The target is shikimate kinase from Spirochaetia.

Target sequence: MKDHLFFCGIKHSGKSTLGAFYARANNLAWVDLDDLILKAIAPWTSVRAYYKQEGQMAFQAQEVAALETYLCSHHERTVISLGGGASDNEALLSLAKSRGRLIYLMVEEGVLFRRIISGGIPPFLDESDPKASFHALYARRHAIYGNICDVLVQLPNYPDIRDTASFLVETLKSEV

Starting binder sequence: SLDEFEEELYEVLNRGYDDDDASAARQREYVQLFDEADSAESVKEVWREARREFPNSNFLAANALLALQEQREKEAERSQ

Predicted structure:
């Protein structure tokens, strides 16, 4: 069954929130892949903590396994919001494309940078030059998602998320 | 009022598209409480607790909003 919708995008693109809104607007199931992983790795309370302790390879194996398990036991069309590190997991992206459409929610770099630093410079950015650090991350992930996605949606930066969600619903209708 | 509660949720959502997955297990407990809520006021009370712990969680605000809308629809139907 190649019916599912997989939402991906760089951190703070809104892929989880907009995934939930899109699913409700279209009467589809919605899941967040990190939530599925967290259930599988109990008693861990954080996917970030698991990643830090067990490493990237273990986490990427969990991403694939959790998605496979969900798809084997759930047959209804689902919107699946992928985690922020999905660009680095080729097996996960290949699985997603084999089971549905990979939708890249693209947000302009400057807009994302301002969202990310609004609460202070996060630890994954180089404090000495956070803008250059983010540019390198953005450029790499944007290139990966842009190359592999089935649909690229350039999201506007509307002040009200209701308008962004409406834009997304309309844009995906026109892709059929 | 419930209208003010709904607008508060949109204000959280409009601050940014925060997809932070830190403390996902604790956030899932709140999502379950939103799903189990049996009235719009119950959703508001769950949000009041969740907001203290996760004041900037768009994930929780989105789940609260969906639960609120569902309960308000049910309550409107019962008022007929």
């Amino acid at each position: 069954m190649k019916d599912h919708l997989f939402f991906c995008g760089i951190k703070h693109s809104g892929k989880s929130t907009l995934g939930a809104f899109y699913a409700r607007a279209n009467n589809l199931a919605w899941v967040d892949l990190d939530d599925l992983i967290l259930k599988a790795i109990a008693p861990w309370t954080s996917v970030r903590a698991y990643y830090k302790q067990e490493g990237q390879m273990a986490f990427q194996a969990q991403e694939v396994a959790a998605l496979e398990t969900y798809l084997c036991s759930h047959h209804e069309r689902t919107v699946i919001s992928l985690g922020g590190g999905a660009s680095d997991n080729e097996a996960l992206l290949s699985l997603a494309k084999s089971r549905g459409r990979l939708i890249y929610l693209m947000v302009e770099e400057g807009v994302l940078f301002r969202r990310i630093i609004s609460g202070g410079i996060p630890p994954f950015l180089d404090e000495s030059d956070p803008k250059a650090s983010f540019h390198a991350l953005y450029a790499r992930r944007h290139a990966i998602y842009g190359n592999i996605c089935d649909v690229l949606v350039q999201l506007p930066n509307y002040p009200d998320i209701r308008d962004t969600a409406s834009f997304l619903v309309e844009t995906l209708k026109s892709e059929v | 009022s419930l209208d003010e509660f709904e607008e508060e949720l949109y204000e959280v959502l409009n601050r940014g598209y925060d997809d932070d997955d830190a403390s996902a297990a604790r956030q899932r407990e709140y999502v379950q409480l939103f799903d189990e809520a049996d009235s719009a006021e119950s959703v508001k009370e769950v949000w009041r607790e969740a907001r203290r712990e996760f004041p900037n969680s768009n994930f929780l605000a989105a789940n609260a909003l969906l639960a609120l809308q569902e309960q308000r629809e049910k309550e409107a139907e019962r008022s007929q």

All structures and binding effects described here are computed, not measured.

What happens when the binder's Gly16 is changed to Asn and its Glu70 to Asp?

Prediction: Binding is improved in the model, and this candidate becomes the current lead. Gly16, in a loop, had no stable contact. Asn16 hydrogen-bonds to the target's Ser118 and, through its backbone, to His12. Position 70, in helix 4, only grazes the target's Arg24 either way, while binder Ser23 gains a backbone hydrogen bond with target Val47. A better-anchored loop is a plausible cause, though the substitutions are not tested separately.

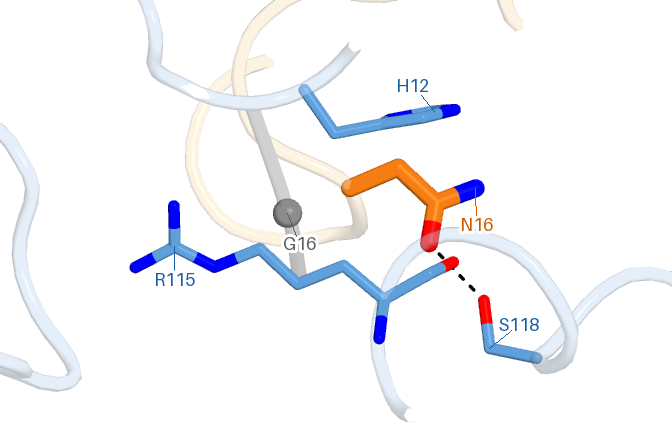
Gly16 to Asn near target His12, Arg115 and Ser118, with the old side chain gray, the new one orange and target residues blue. These views use one predicted model apiece and draw its polar contacts as dashes; the text follows the consensus of the predictions, so the two can differ.

How does the binder respond to Asp20 to Glu?

Prediction: Computed binding is essentially unchanged, so the current lead stays. Asp20, in the same loop, sits near the like charge of the target's Asp34. The longer glutamate avoids that neighbor but only brushes the target's Lys11 and Arg48, apparently too lightly to matter.

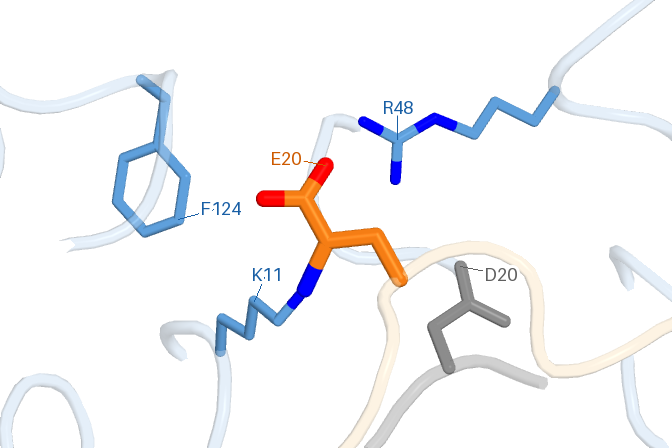
Asp20 to Glu near target Lys11, Arg48 and Phe124, with the old binder laid onto the new pose.

What if binder Leu13 becomes Glu and Glu73 becomes Thr?

Prediction: This candidate is far less likely to bind, by the model, which cannot place it reliably. In the current lead, Leu13 of helix 1 rests against the target's Thr17 and Phe21, and Glu73 of helix 4 forms a salt bridge with its Arg24. Putting a charge in a greasy contact and removing an ion pair could each be costly.

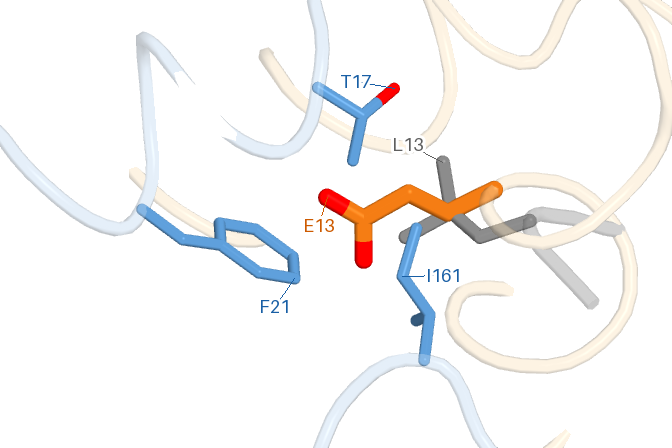
Leu13 to Glu near target Thr17, Phe21 and Ile161, with the candidate laid onto the earlier pose.

What comes of Asn14 to Ile together with Ala24 to Tyr?

Prediction: Modelled binding is sharply reduced, and no dependable bound arrangement emerges. The binder's Asn14, in helix 1, lies against target Asp160 and hydrogen-bonds to the backbone of Ile161, which an isoleucine side chain cannot do. Binder Ala24, in helix 2, skims the target's Leu38, Thr45 and Ser46, where a tyrosine may fit poorly. Either substitution could be responsible.

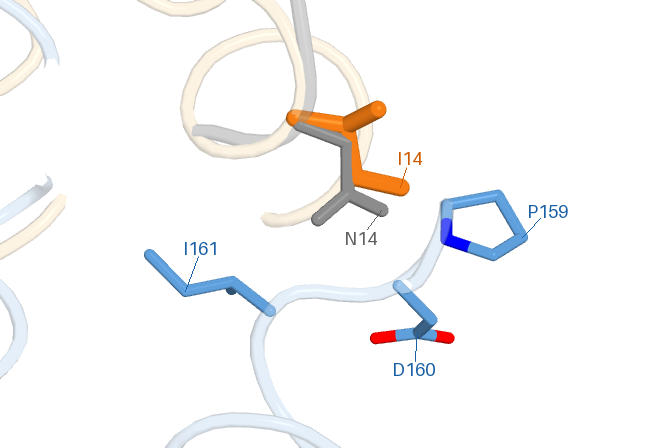
Asn14 to Ile near target Pro159, Asp160 and Ile161, with the candidate laid onto the earlier pose.

What does Phe59 to Lys do in the binder's helix 4?

Prediction: The candidate is more likely to bind, by the model, and takes over as the current lead. Phe59 lay against the target's Trp30, Asp32 and Asp35, whereas Lys59 forms a salt bridge with Asp35. This patch is largely acidic, so a positive charge probably suits it better than an aromatic ring.

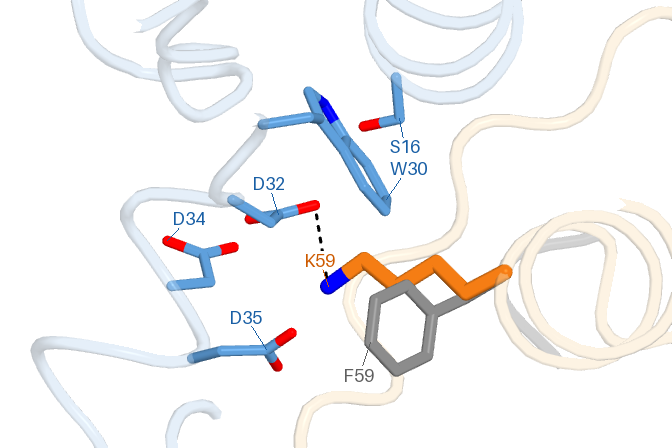
Phe59 to Lys near target Trp30, Asp32, Asp34 and Asp35.

And Leu65 to Phe, in the same helix?

Prediction: Computed binding is reduced, and Leu65 is kept. Both side chains lean on the target's Phe21. Binder Asn14 and Leu66 pick up contacts with target Ile161 and Trp30, respectively, but Gln69 loses its hydrogen bond to the target's Arg24 and Asp70 loses the salt bridge it makes there in the current lead. The larger ring may nudge helix 4 out of position.

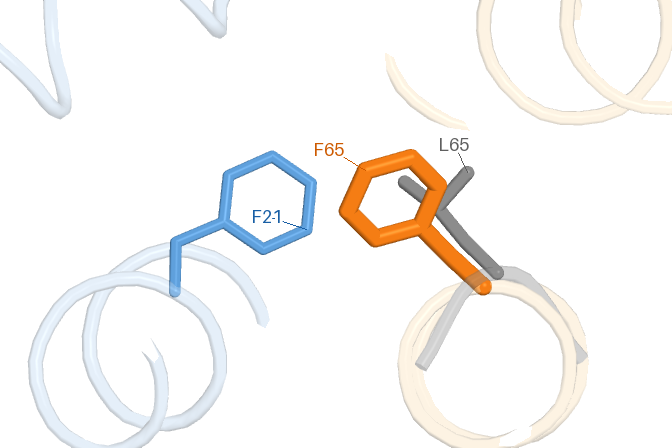
Leu65 to Phe beside target Phe21.

How does the binder fare with both Tyr17 to Pro and Leu65 to Phe?

Prediction: It is less likely to bind, by the model, than the current lead. Tyr17, in the loop, touches the target's Gly14, Arg115, Ile161 and Thr164, and hydrogen-bonds to Thr164 and the backbone of Tyr158. Proline manages only contact with Arg115 and a backbone hydrogen bond to His12. Phe65 again meets target Phe21, and again binder Gln69 lets go of target Arg24. Since Phe65 is unfavorable alone, proline's share is unclear.

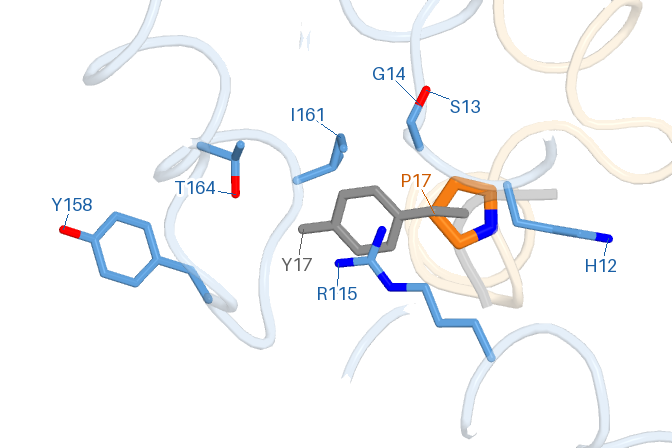
Tyr17 to Pro near target His12, Arg115, Tyr158, Ile161 and Thr164.

What follows from Tyr10 to Val combined with Asp20 to Tyr?

Prediction: Binding is reduced in the model, and neither substitution is kept. The binder's Tyr10, in helix 1, spans target Phe21 and Arg162, but the smaller valine reaches only Arg162. Tyr20 finds no lasting partner, where Asp20 had grazed target Lys11. Binder Glu6 gains a salt bridge with target Arg162, which apparently does not offset these losses and that of the Ser23 bond to target Val47.

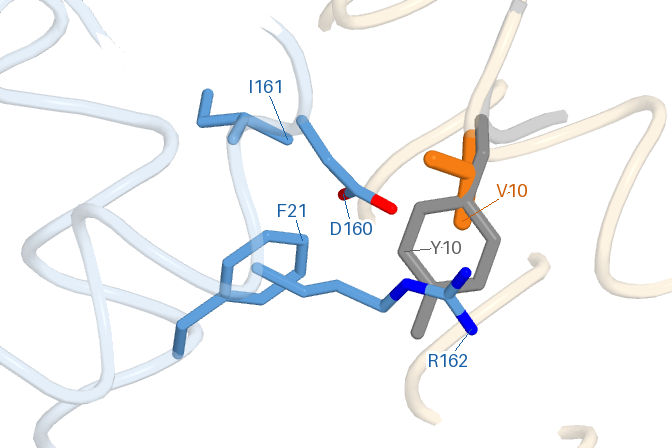
Tyr10 to Val near target Phe21, Ile161 and Arg162.

What about Tyr10 to Phe, paired with Ala24 to Arg?

Prediction: The current lead stands, as predicted binding is reduced. Phe10 keeps the contacts with the target's Phe21 and Arg162 and adds Ile161. The binder's new Arg24, like the alanine, only skims target Leu38 and Thr45. Binder Asn16 loses its bond to target Ser118, but the contacts do not clearly explain the decline.

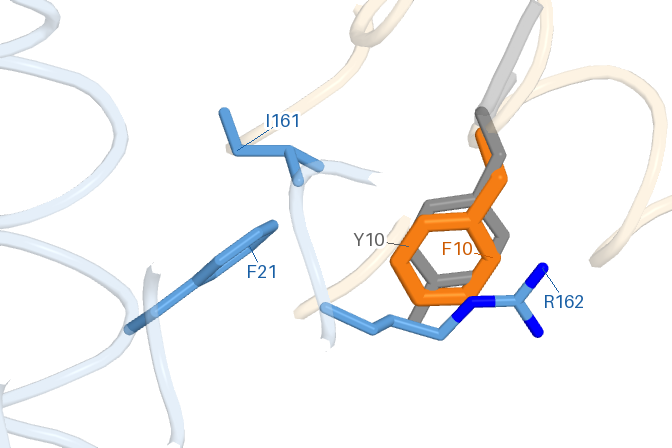
Tyr10 to Phe near target Phe21, Ile161 and Arg162.

What is the effect of Asp20 to Glu alongside Ser23 to His?

Prediction: By the model, this candidate is less likely to bind, and it is set aside. The binder's Glu20 now touches target Phe124 and forms salt bridges with Lys11 and Arg48. His23, also in the loop, keeps serine's hydrogen bonds to the target's Asp35 and Val47 and adds contact with Asp32. These richer contacts do not explain the result. Glu20 alone was neutral in an earlier lead, which casts suspicion on histidine without proving it responsible.

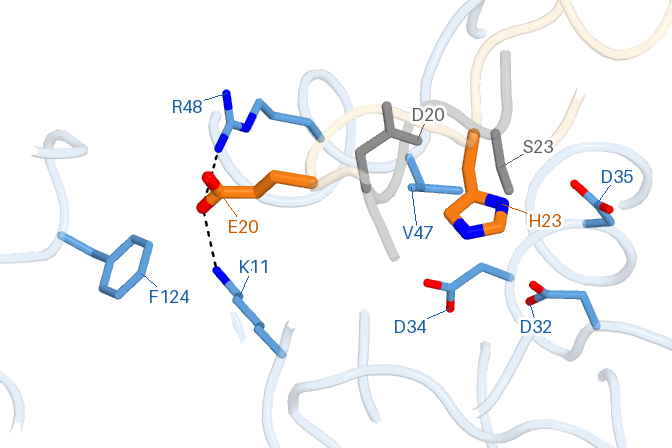
Ser23 to His and Asp20 to Glu near target Lys11, Asp32, Asp35, Val47, Arg48 and Phe124.

What happens with Glu7 to Asp and Asp19 to Gln?

Prediction: Modelled binding is reduced, so both original residues stay. The binder's Glu7, in helix 1, forms a salt bridge with target Arg162 that the shorter aspartate fails to keep. Its loop residue Asp19 pairs with target Lys15 and hydrogen-bonds to the backbone of Gly14 and Lys15, while neutral Gln19 merely rests against His12. Either lost charge pairing could matter.

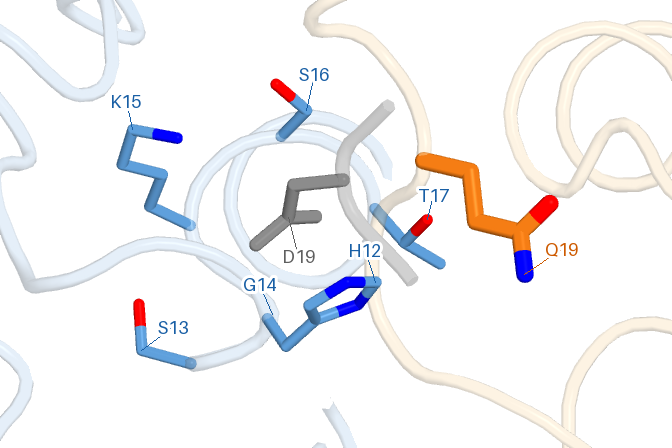
Asp19 to Gln near target His12, Gly14 and Lys15.

How does Asp19 to Tyr perform as a single substitution?

Prediction: The candidate is less likely to bind, by the model, and is dropped. Tyr19 holds no consistent contact, giving up aspartate's hold on the target's Gly14 and Lys15. Binder Asn16 also loses its bonds to target His12 and Ser118. As with glutamine, the likely problem is that a small carboxylate is suited to backbone amides and a lysine, and a larger neutral group is not.

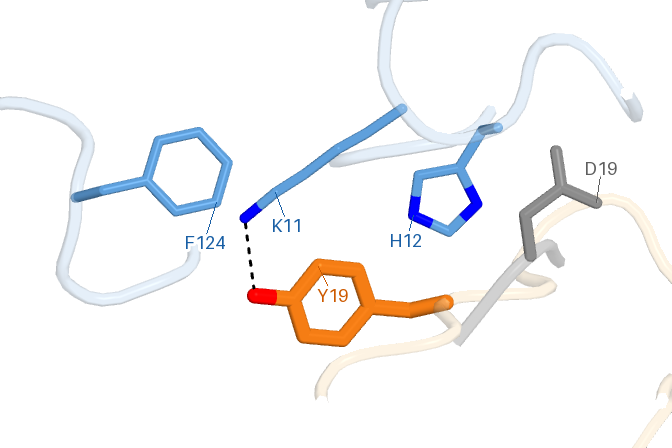
Asp19 to Tyr near target Lys11, His12 and Phe124, with the old binder laid onto the new pose.

What if the binder's Asn58 is changed to Ser?

Prediction: Binding is about the same in the model, and the current lead is retained. Either residue, in helix 4, makes only glancing contact with the target's Thr17, so a small polar swap here seems tolerated. Binder Asn16 and Tyr17 lose hydrogen bonds to target Ser118 and Tyr158, respectively, without evident cost.

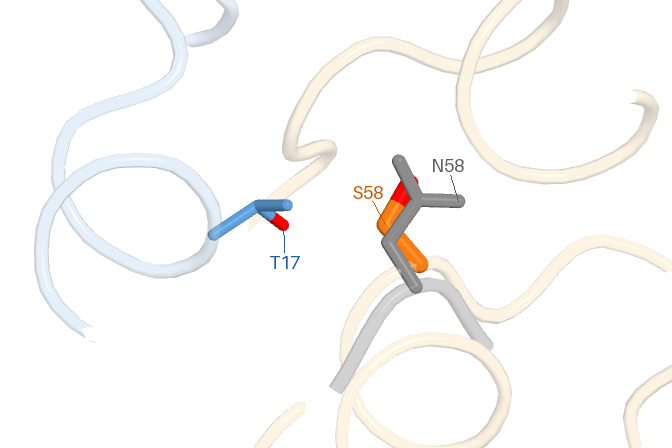
Asn58 to Ser beside target Thr17.

Where do Asp21 to Val and Asn58 to Glu leave the binder?

Prediction: Computed binding is greatly reduced, and the pair is discarded. In the current lead, loop residue Asp21 forms a salt bridge with the target's Arg48, while valine finds no partner. Glu58 still only brushes target Thr17, and binder Leu13 loses contact with that threonine. The missing salt bridge is a plausible cause, but the new charge at position 58 may contribute.

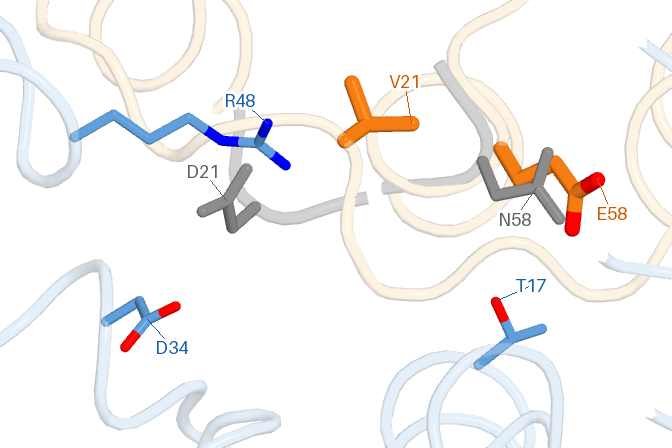
Asp21 to Val and Asn58 to Glu near target Thr17, Asp34 and Arg48.

What results from Glu7 to Tyr plus Tyr17 to Met?

Prediction: This binder is less likely to bind, by the model, and goes no further. Tyr7 replaces the salt bridge to target Arg162 with no stable contact. Met17 only grazes the target's His12, abandoning tyrosine's contacts around Arg115, Ile161 and Thr164. Methionine has neither the ring nor the hydroxyl that seem to suit that site, though the two losses cannot be separated.

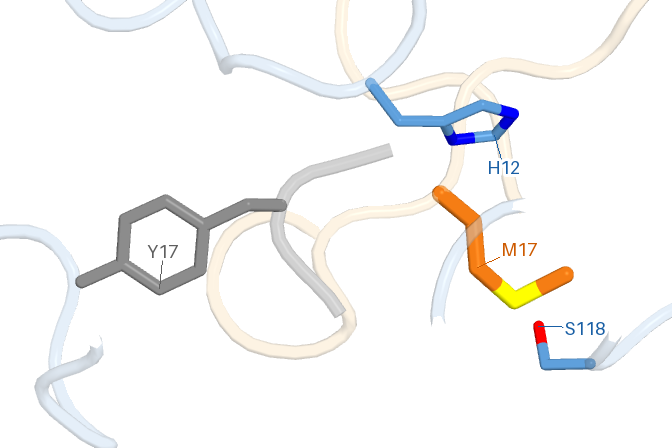
Tyr17 to Met near target His12 and Ser118, with the old binder laid onto the new pose.

How do Ala62 to Val and Gln69 to Ala affect the binder?

Prediction: Modelled binding is greatly improved, and this candidate becomes the current lead. Both positions lie in helix 4. Ala62 hardly reached the target's Thr17, whereas Val62 fits against both Thr17 and Trp30, and binder Leu66 also gains contact with Trp30. Ala69 gives up glutamine's hydrogen bond to target Arg24, and binder Asn16 loses its bond to target Ser118. Snugger nonpolar packing is a likely explanation, although neither substitution is tested alone.

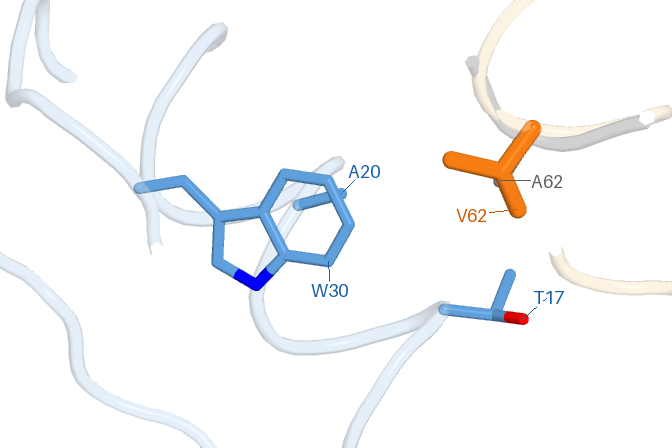
Ala62 to Val near target Thr17, Ala20 and Trp30.

What does Ala69 to Pro do?

Prediction: Binding is reduced in the model, so Ala69 stays. Alanine lightly touches the target's Arg24 and proline does not. More tellingly, the binder's Asp70 and Glu73 both lose their salt bridges to that arginine. Proline lacks the backbone hydrogen that a helix relies on, so it probably distorts this stretch of helix 4.

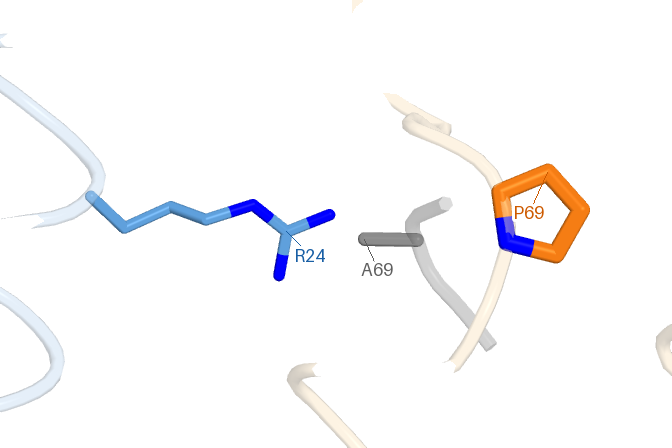
Ala69 to Pro beside target Arg24.

And if the binder's Asn14 becomes Leu?

Prediction: The candidate is less likely to bind, by the model, than the current lead. Asn14 contacts the target's Asp160 and hydrogen-bonds to the backbone of Ile161, while leucine only brushes Pro159 and Ile161. Binder Lys59 gains a salt bridge with target Asp32, apparently without compensating. Together with the isoleucine candidate, this suggests that the position needs a hydrogen-bonding side chain.

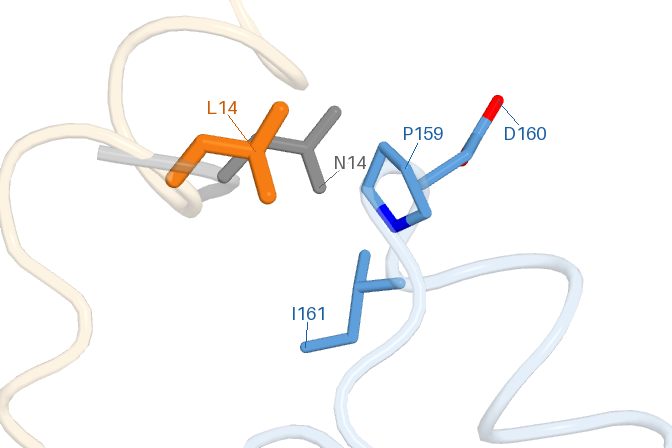
Asn14 to Leu near target Pro159, Asp160 and Ile161.

The best design overall carries Gly16 to Asn, Phe59 to Lys, Ala62 to Val, Gln69 to Ala and Glu70 to Asp. Its interface is modelled with confidence, and its predicted binding is greatly improved over the start.

Final binder sequence: SLDEFEEELYEVLNRNYDDDDASAARQREYVQLFDEADSAESVKEVWREARREFPNSNKLAVNALLALADQREKEAERSQ

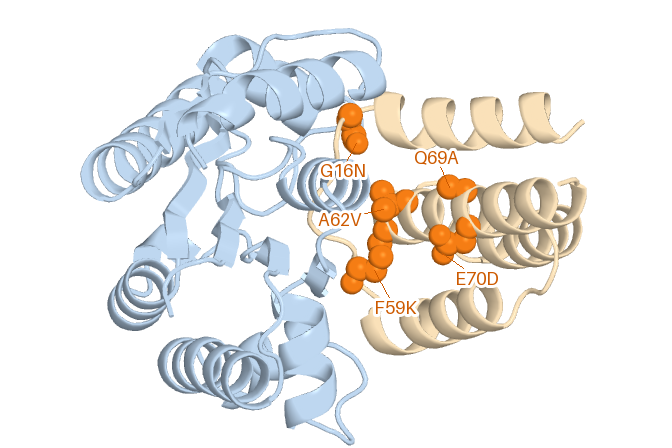
The final complex, with the target pale blue, the binder pale orange and side chains that differ from the start as orange spheres.

What does this target want from a binder?

The predictions favor a close-fitting nonpolar center: binder Tyr10, Leu13 and Leu65 around the target's Phe21, and Val62 and Leu66 against its Trp30. Around that center they favor complementary charges, with binder Glu7 facing target Arg162, Lys59 facing Asp35, and Asp70 and Glu73 facing Arg24. They also favor polar groups that meet the target's backbone: binder Asn14 at Ile161, Tyr17 at Tyr158, and Asp19 at Gly14 and Lys15, where its negative charge pairs with the lysine.

Single substitutions argue against a larger ring at binder position 65, proline at 69, a greasy side chain at 14 and a bulky neutral one at 19. Paired substitutions suggest, less firmly, avoiding a charge at 13, large residues at 24, and the loss of Glu7, Tyr17 or Asp21. Conservative swaps at 20 and 58 appear tolerated, and extra contacts do not by themselves mean better predicted binding.